The target is the sigma subunit of an AP complex from rosids: MIHFVLLISRQGKVRLTKWYSPYSQKERTKVLRELSGVILTRGPKLCNFVEWRGYKVVYKRYASLYFCMCIDQDDNELEVLEIIHHYVEILDRYFGSL

The starting binder is a nanobody: QVQLQESGGGLVQSGGSLRLSCAASRNSDGVFAVGWYRQAPGNQRELVASISIRGRLNYVDSVKGRFTISRDIAENTVYLQMNSLNPEDTAVYYCKGGIFVDSEALAYWGKGTQVTVSS

Modelled complex:
Amino acid sequence: MIHFVLLISRQGKVRLTKWYSPYSQKERTKVLRELSGVILTRGPKLCNFVEWRGYKVVYKRYASLYFCMCIDQDDNELEVLEIIHHYVEILDRYFGSL
Amino acid sequence: QVQLQESGGGLVQSGGSLRLSCAASRNSDGVFAVGWYRQAPGNQRELVASISIRGRLNYVDSVKGRFTISRDIAENTVYLQMNSLNPEDTAVYYCKGGIFVDSEALAYWGKGTQVTVSS
């Protein structure tokens, strides 16, 4: 199950959130602060997922943006990474005729 | 209010160079795709060069080999390097970019920067 989707800038600004699991506003704020810190400090050679609070967070950087999806430990991170790639392809099609 | 801002325009002699910059005015992070356009007096606005969110580059034939579009990830800025300028390159140059604002991906135009190439 995907629990939430985040789009985070290199400067730590949250540009998009989508919550699929119930989170209070306090928990949402805490999630955003903690994950921004974890993801933005990772080196470029580390793999495209990280364990966090017993979940997996799959992420990929395109341009100056980090596309992040939080999933369960037994979910397939490679399939989720393909979902991220597909979303970016849709964005390219929508904005590619600028 | 979010706006894209161009800079680097000016007057230059034929054969000269200029570098244009495009960034968001209030928050320069998160611009994910940019097209550079130009409009000469009496003409339609035309695409010159673009860079997609995946980094795919596109140029019109009239500027290939002379203009280079690039992105600085750390500064979140898109540049247009214009070399070997000629008087036909004289125009107002605009950037158009995609940016996320409040979970929406939207397109914004800059206000334009004048480039004048003297013979």

The site spans target strands bearing L7, R15, L16, Y62, L65 and F67, a helical stretch bearing V88, L91, D92 and F95, and neighboring loops. Numbering runs sequentially along each chain, not by an antibody scheme. All structures and outcomes here come from prediction, with no assay behind them.

Each mutant edits the baseline, meaning the best binder so far.

## Mutant 1: F32T and F100H

For the F32T and F100H variant, predicted binding strength shrinks sharply. In the baseline, F32 in CDR1 rests on target L65 and F95, while F100 in CDR3 lies against target L7, R15, L16, L65 and L91. The mutant has no reliable pose. Polar replacements probably suit this greasy surface poorly, though we cannot separate the edits.

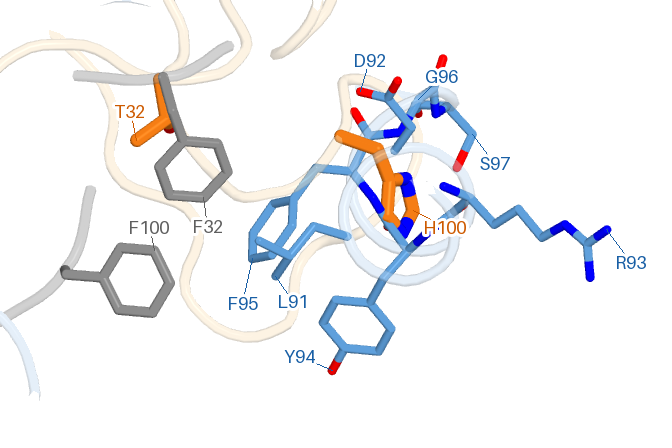
F32T and F100H overlaid on the baseline pose near target L91, D92 and F95, with old side chains gray, new ones orange and target residues blue. Here and below, any dashes link polar atoms that lie close in one sampled model; the description keeps to bonds found in a majority of the models.

## Mutant 2: N27F and V31Y

Should N27F and V31Y be adopted, the target is predicted to be held far more weakly. In CDR1, N27 hydrogen-bonds to target R15, and V31 grazes target A63 and S64. Phenylalanine cannot make that side-chain bond, and either ring might crowd the loop, but the model finds no dependable pose to inspect.

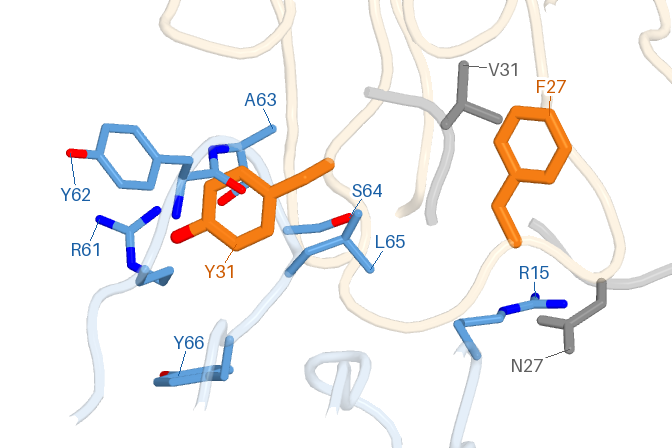
N27F and V31Y overlaid on the baseline pose near target R15, A63 and S64.

## Mutant 3: A33D

Model output for A33D: severely impaired binding. A33 in CDR1 only brushes target F95. Placing a charge beside that ring and near acidic target D92 may be costly in this baseline, although the mutant's placement is too uncertain to tell.

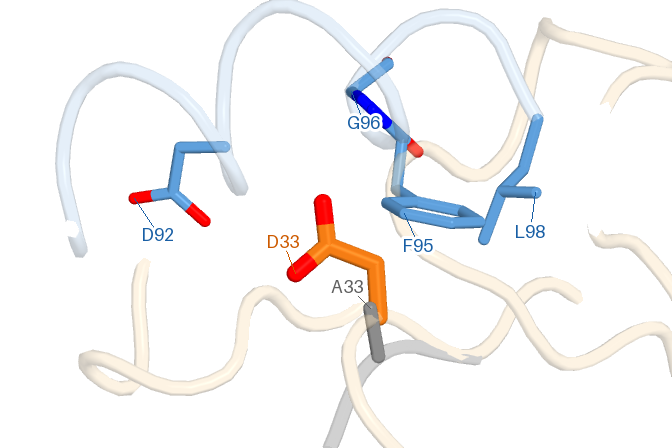
A33D overlaid on the baseline pose near target D92, F95 and G96.

## Mutant 4: V101L and A107P

When V101L and A107P are modeled, the complex is greatly destabilized. Both sit in CDR3. Position 101 makes no lasting contact either way, whereas P107 nearly loses the contact A107 has with target F95. Proline may also distort the loop, but neither edit is tested alone.

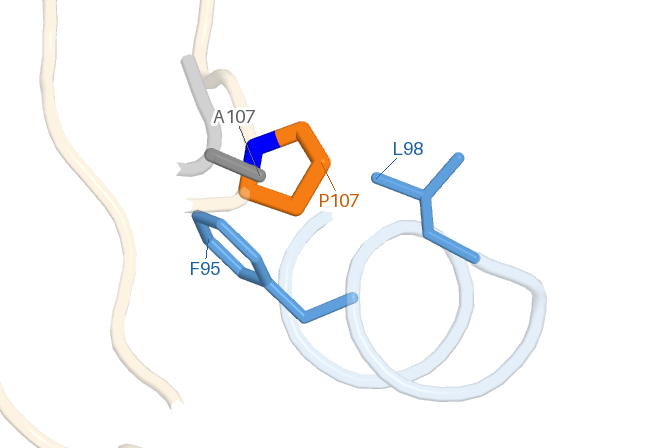
A107P with target F95 and L98.

## Mutant 5: F100Q

For the F100Q variant, predicted binding strength drops. Glutamine retains target L7 and R15, including the backbone hydrogen bond to R15, but gives up target L16, L65 and L91. Binder S103 also loses its backbone pairing with target R15. This single edit suggests that the ring's reach across the leucines matters.

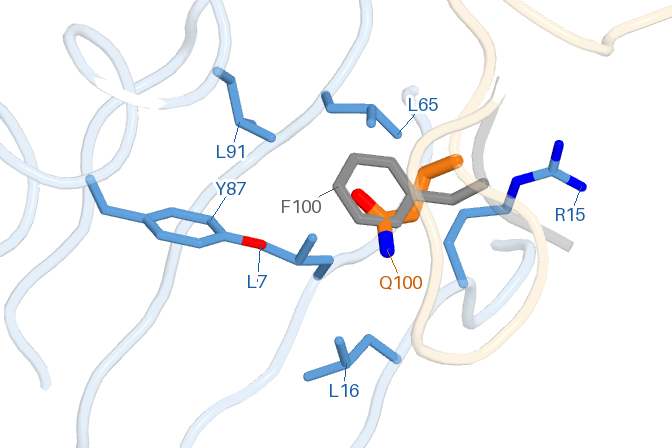
F100Q with target L7, R15, L16, L65 and L91.

## Mutant 6: D29Y

Should D29Y be adopted, we expect the target to be held much more weakly. D29 in CDR1 hydrogen-bonds to target S9 and forms a salt bridge with target R15. No credible pose emerges with tyrosine, which is presumably a poor match for a spot occupied by a small acid.

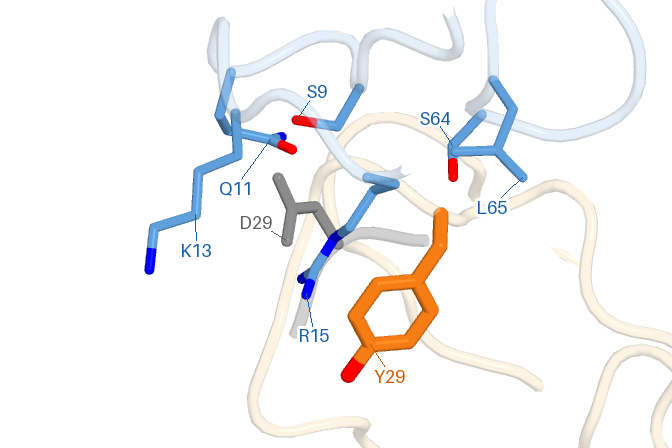
D29Y overlaid on the baseline pose near target S9, K13 and R15.

## Mutant 7: R54L, I99T and A105P

Model output for R54L, I99T and A105P: improved binding. In CDR2, L54 trades arginine's salt bridge with target D92 for a backbone hydrogen bond, keeps target Y62, V88 and E89, and adds target H85. In CDR3, T99 hydrogen-bonds to target R15, where isoleucine had no steady partner. P105 extends alanine's contact with target F95 to Y94.

Any of these could contribute, and all three enter the baseline.

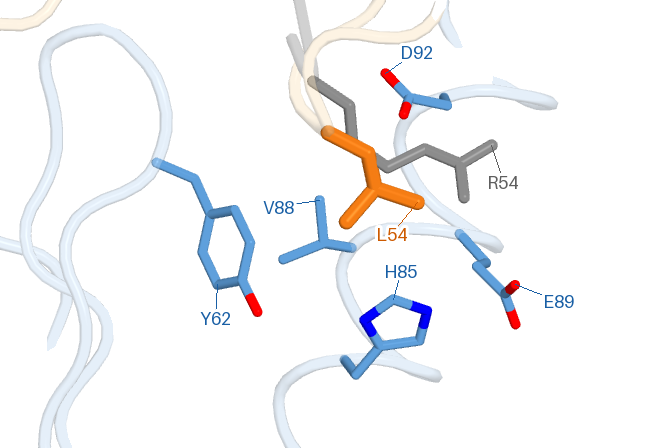
R54L with target Y62, H85, V88, E89 and D92.

## Mutant 8: A33D

When A33D is modeled on this baseline, the complex is essentially unaffected. Alanine makes no stable contact here. Aspartate lies against target F95 and hydrogen-bonds to the target G96 backbone, but approaches the like charge of target D92, so gain and cost may cancel. We keep the baseline. Compare mutant 3: an edit's effect depends on its background.

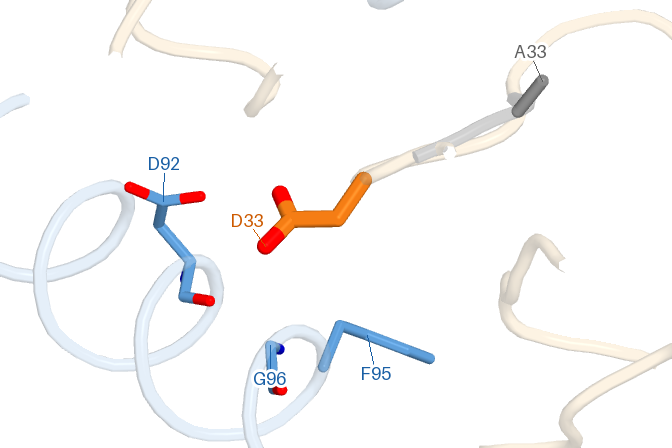
A33D near target D92, F95 and G96, with the baseline laid onto the mutant's pose.

## Mutant 9: D29N and F100L

For the D29N and F100L variant, computed binding strength falls steeply. N29 preserves aspartate's contacts with target Q11, K13 and R15, though without the charge. L100 keeps only target R15 and loses the leucines. That echoes mutant 5 and suggests that hydrophobicity alone is insufficient, but D29N may share the cost.

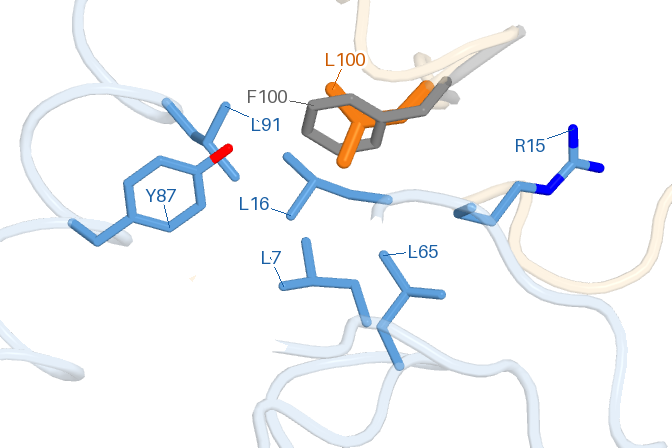
F100L with target L7, R15, L16, L65 and L91.

## Mutant 10: G98A

Should G98A be adopted, the target is predicted to be held more tightly. Glycine in CDR3 scarcely reaches target F95, while alanine's methyl group sits against the ring. Binder D29 also regains its bonds to target S9 and R15. The methyl plausibly fills a small gap and may steady the loop. G98A joins the baseline.

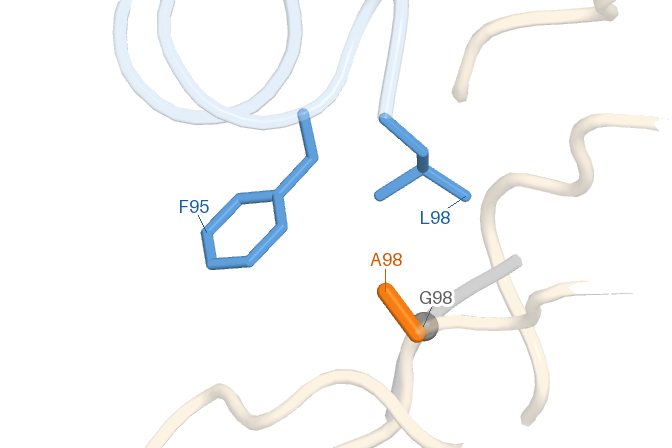
G98A with target F95 and L98.

## Mutant 11: G35R, R56W and F100Y

Model output for G35R, R56W and F100Y: roughly unaltered binding. R35 in CDR1 gains a hydrogen bond to the target G96 backbone, while W56 in CDR2 forfeits a salt bridge with target D92. Y100 keeps target L7, R15, L16 and L91, exchanging target L65 and Y87 for F95. Tyrosine seems tolerable, though opposing effects could be hidden. The baseline stays.

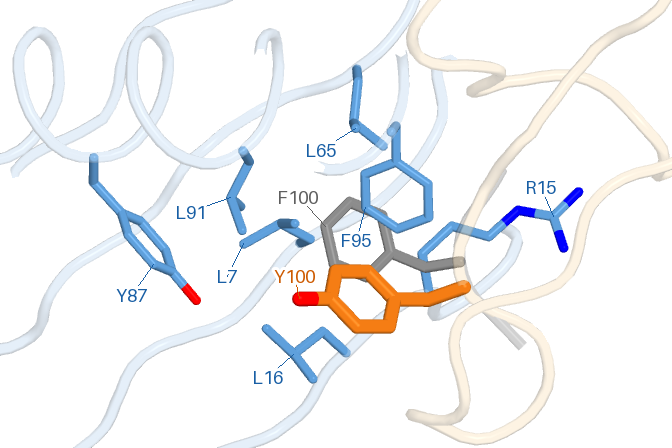
F100Y with target L7, R15, L16, L91 and F95.

## Mutant 12: S28D

When S28D is modeled, the complex is about as stable as before. Serine in CDR1 skims target R15, and aspartate forms salt bridges with target K13 and R15. However, binder D29 loses its backbone bond to target R15 as the loop's contacts rearrange. New ion pairs need not bring a net gain, and we keep S28.

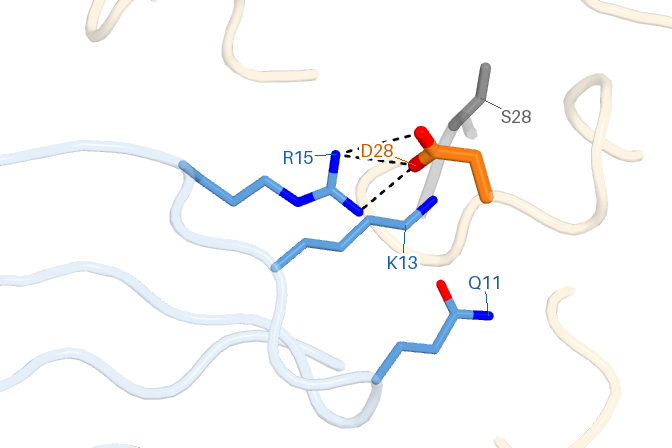
S28D with target Q11, K13 and R15.

## Mutant 13: T99N

For the T99N variant, predicted binding strength shrinks markedly. Both residues make only glancing contact with target R15, so local contacts do not explain the result. Elsewhere, binder F32 loses target L91. Perhaps a beta-branched residue, like threonine or the original isoleucine, helps shape CDR3.

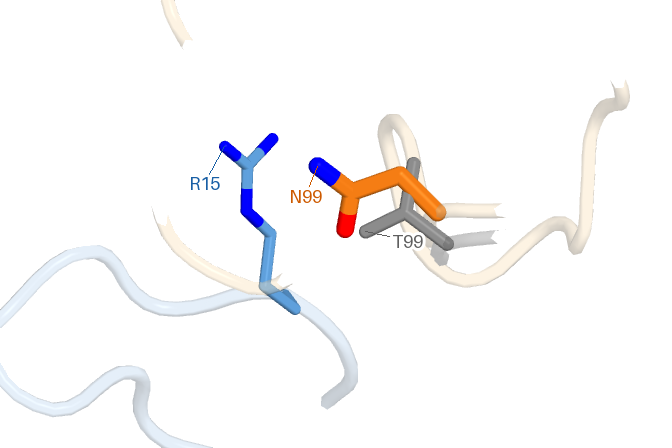
T99N with target R15.

## Mutant 14: A33D and L106R

Should A33D and L106R be adopted, we expect the target to be held more tightly. D33 settles against target F95 and G96, where alanine only grazed the surface, now without a close approach to target D92. R106 in CDR3 lightly touches target F95, whereas leucine had no consistent contact.

Both edits enter the baseline. Neither is tested alone on this background, which includes G98A, so we cannot assign the credit.

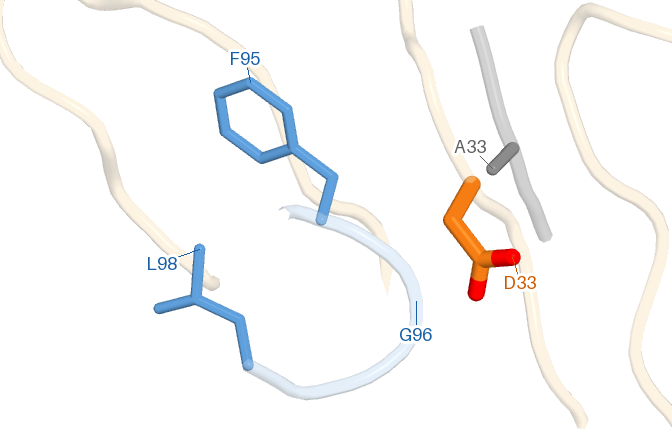
A33D with target F95, G96 and L98.

## Mutant 15: F32W and R56Q

Model output for F32W and R56Q: strongly impaired binding. W32 keeps most of phenylalanine's hydrophobic partners, loses target F67, reaches target V88 and hydrogen-bonds to target D92. Q56 abandons the salt bridge with target D92, and binder D33 now sits near that like charge. Ring bulk, charge repulsion or both may be responsible.

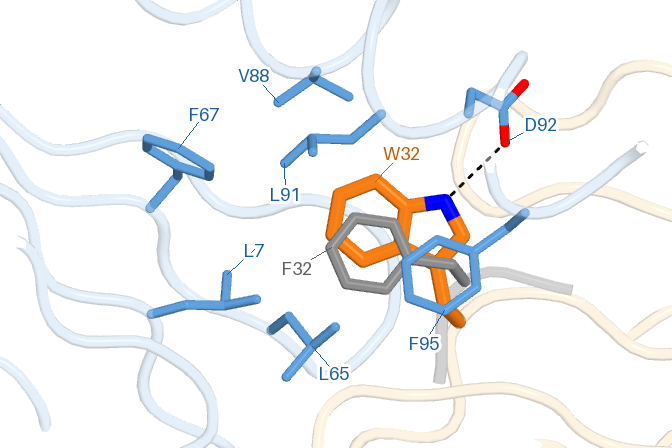
F32W with target L7, L65, F67, V88, L91, D92 and F95.

## Mutant 16: F100W and A107W

When F100W and A107W are modeled, the complex is heavily destabilized. W100 picks up target L65 but loses target L16, F95 and the backbone bond to R15. W107 contacts target F95 and L98 and hydrogen-bonds to the F95 backbone, where alanine only brushed L98. The larger rings may displace CDR3 despite those additions.

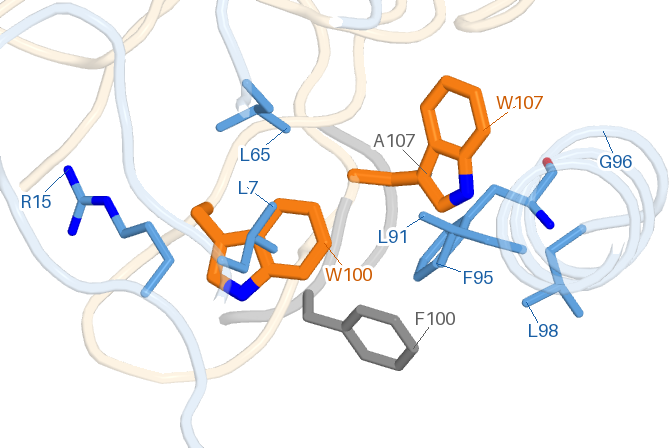
F100W and A107W near target L7, R15, L65, L91, F95 and L98, with the baseline laid onto the mutant's pose.

## What the target wants

The best design is mutant 14, carrying A33D, R54L, G98A, I99T, A105P and L106R. It has a confidently modeled interface and is predicted to bind far better than the start.

Its sequence is: QVQLQESGGGLVQSGGSLRLSCAASRNSDGVFDVGWYRQAPGNQRELVASISILGRLNYVDSVKGRFTISRDIAENTVYLQMNSLNPEDTAVYYCKGATFVDSEPRAYWGKGTQVTVSS

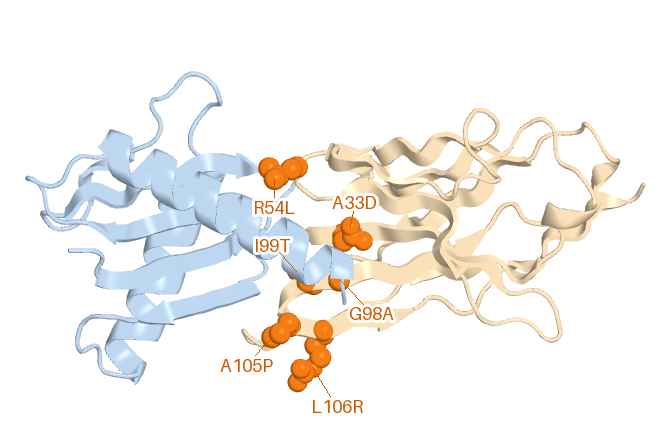
The final complex, target pale blue and binder pale orange, with side chains that differ from the start as orange spheres.

The predictions favor phenylalanine at binder positions 32 and 100, covering the target's hydrophobic patch around L7, L91 and F95, with tyrosine a possible alternative at 100. Compact binder residues A98 and P105 flank target F95, while binder I53 and L54 cover target Y62 and the adjacent helix.

At the polar edges, the models favor a small acid at binder 29 facing target S9 through R15, and backbone bonds from binder F100 and S103 to target R15. Binder R56 and S52 supply a positive charge and a hydroxyl for target D92. Threonine suits binder 99, and aspartate at 33 appears in an improved design only alongside A98 and R106.

The predictions argue against glutamine at binder 100, tyrosine at 29 and asparagine at 99. With less certainty, because the edits come in pairs, they also disfavor other non-aromatic or differently sized replacements for F32 and F100, added rings at 27 and 31, and proline or tryptophan at 107.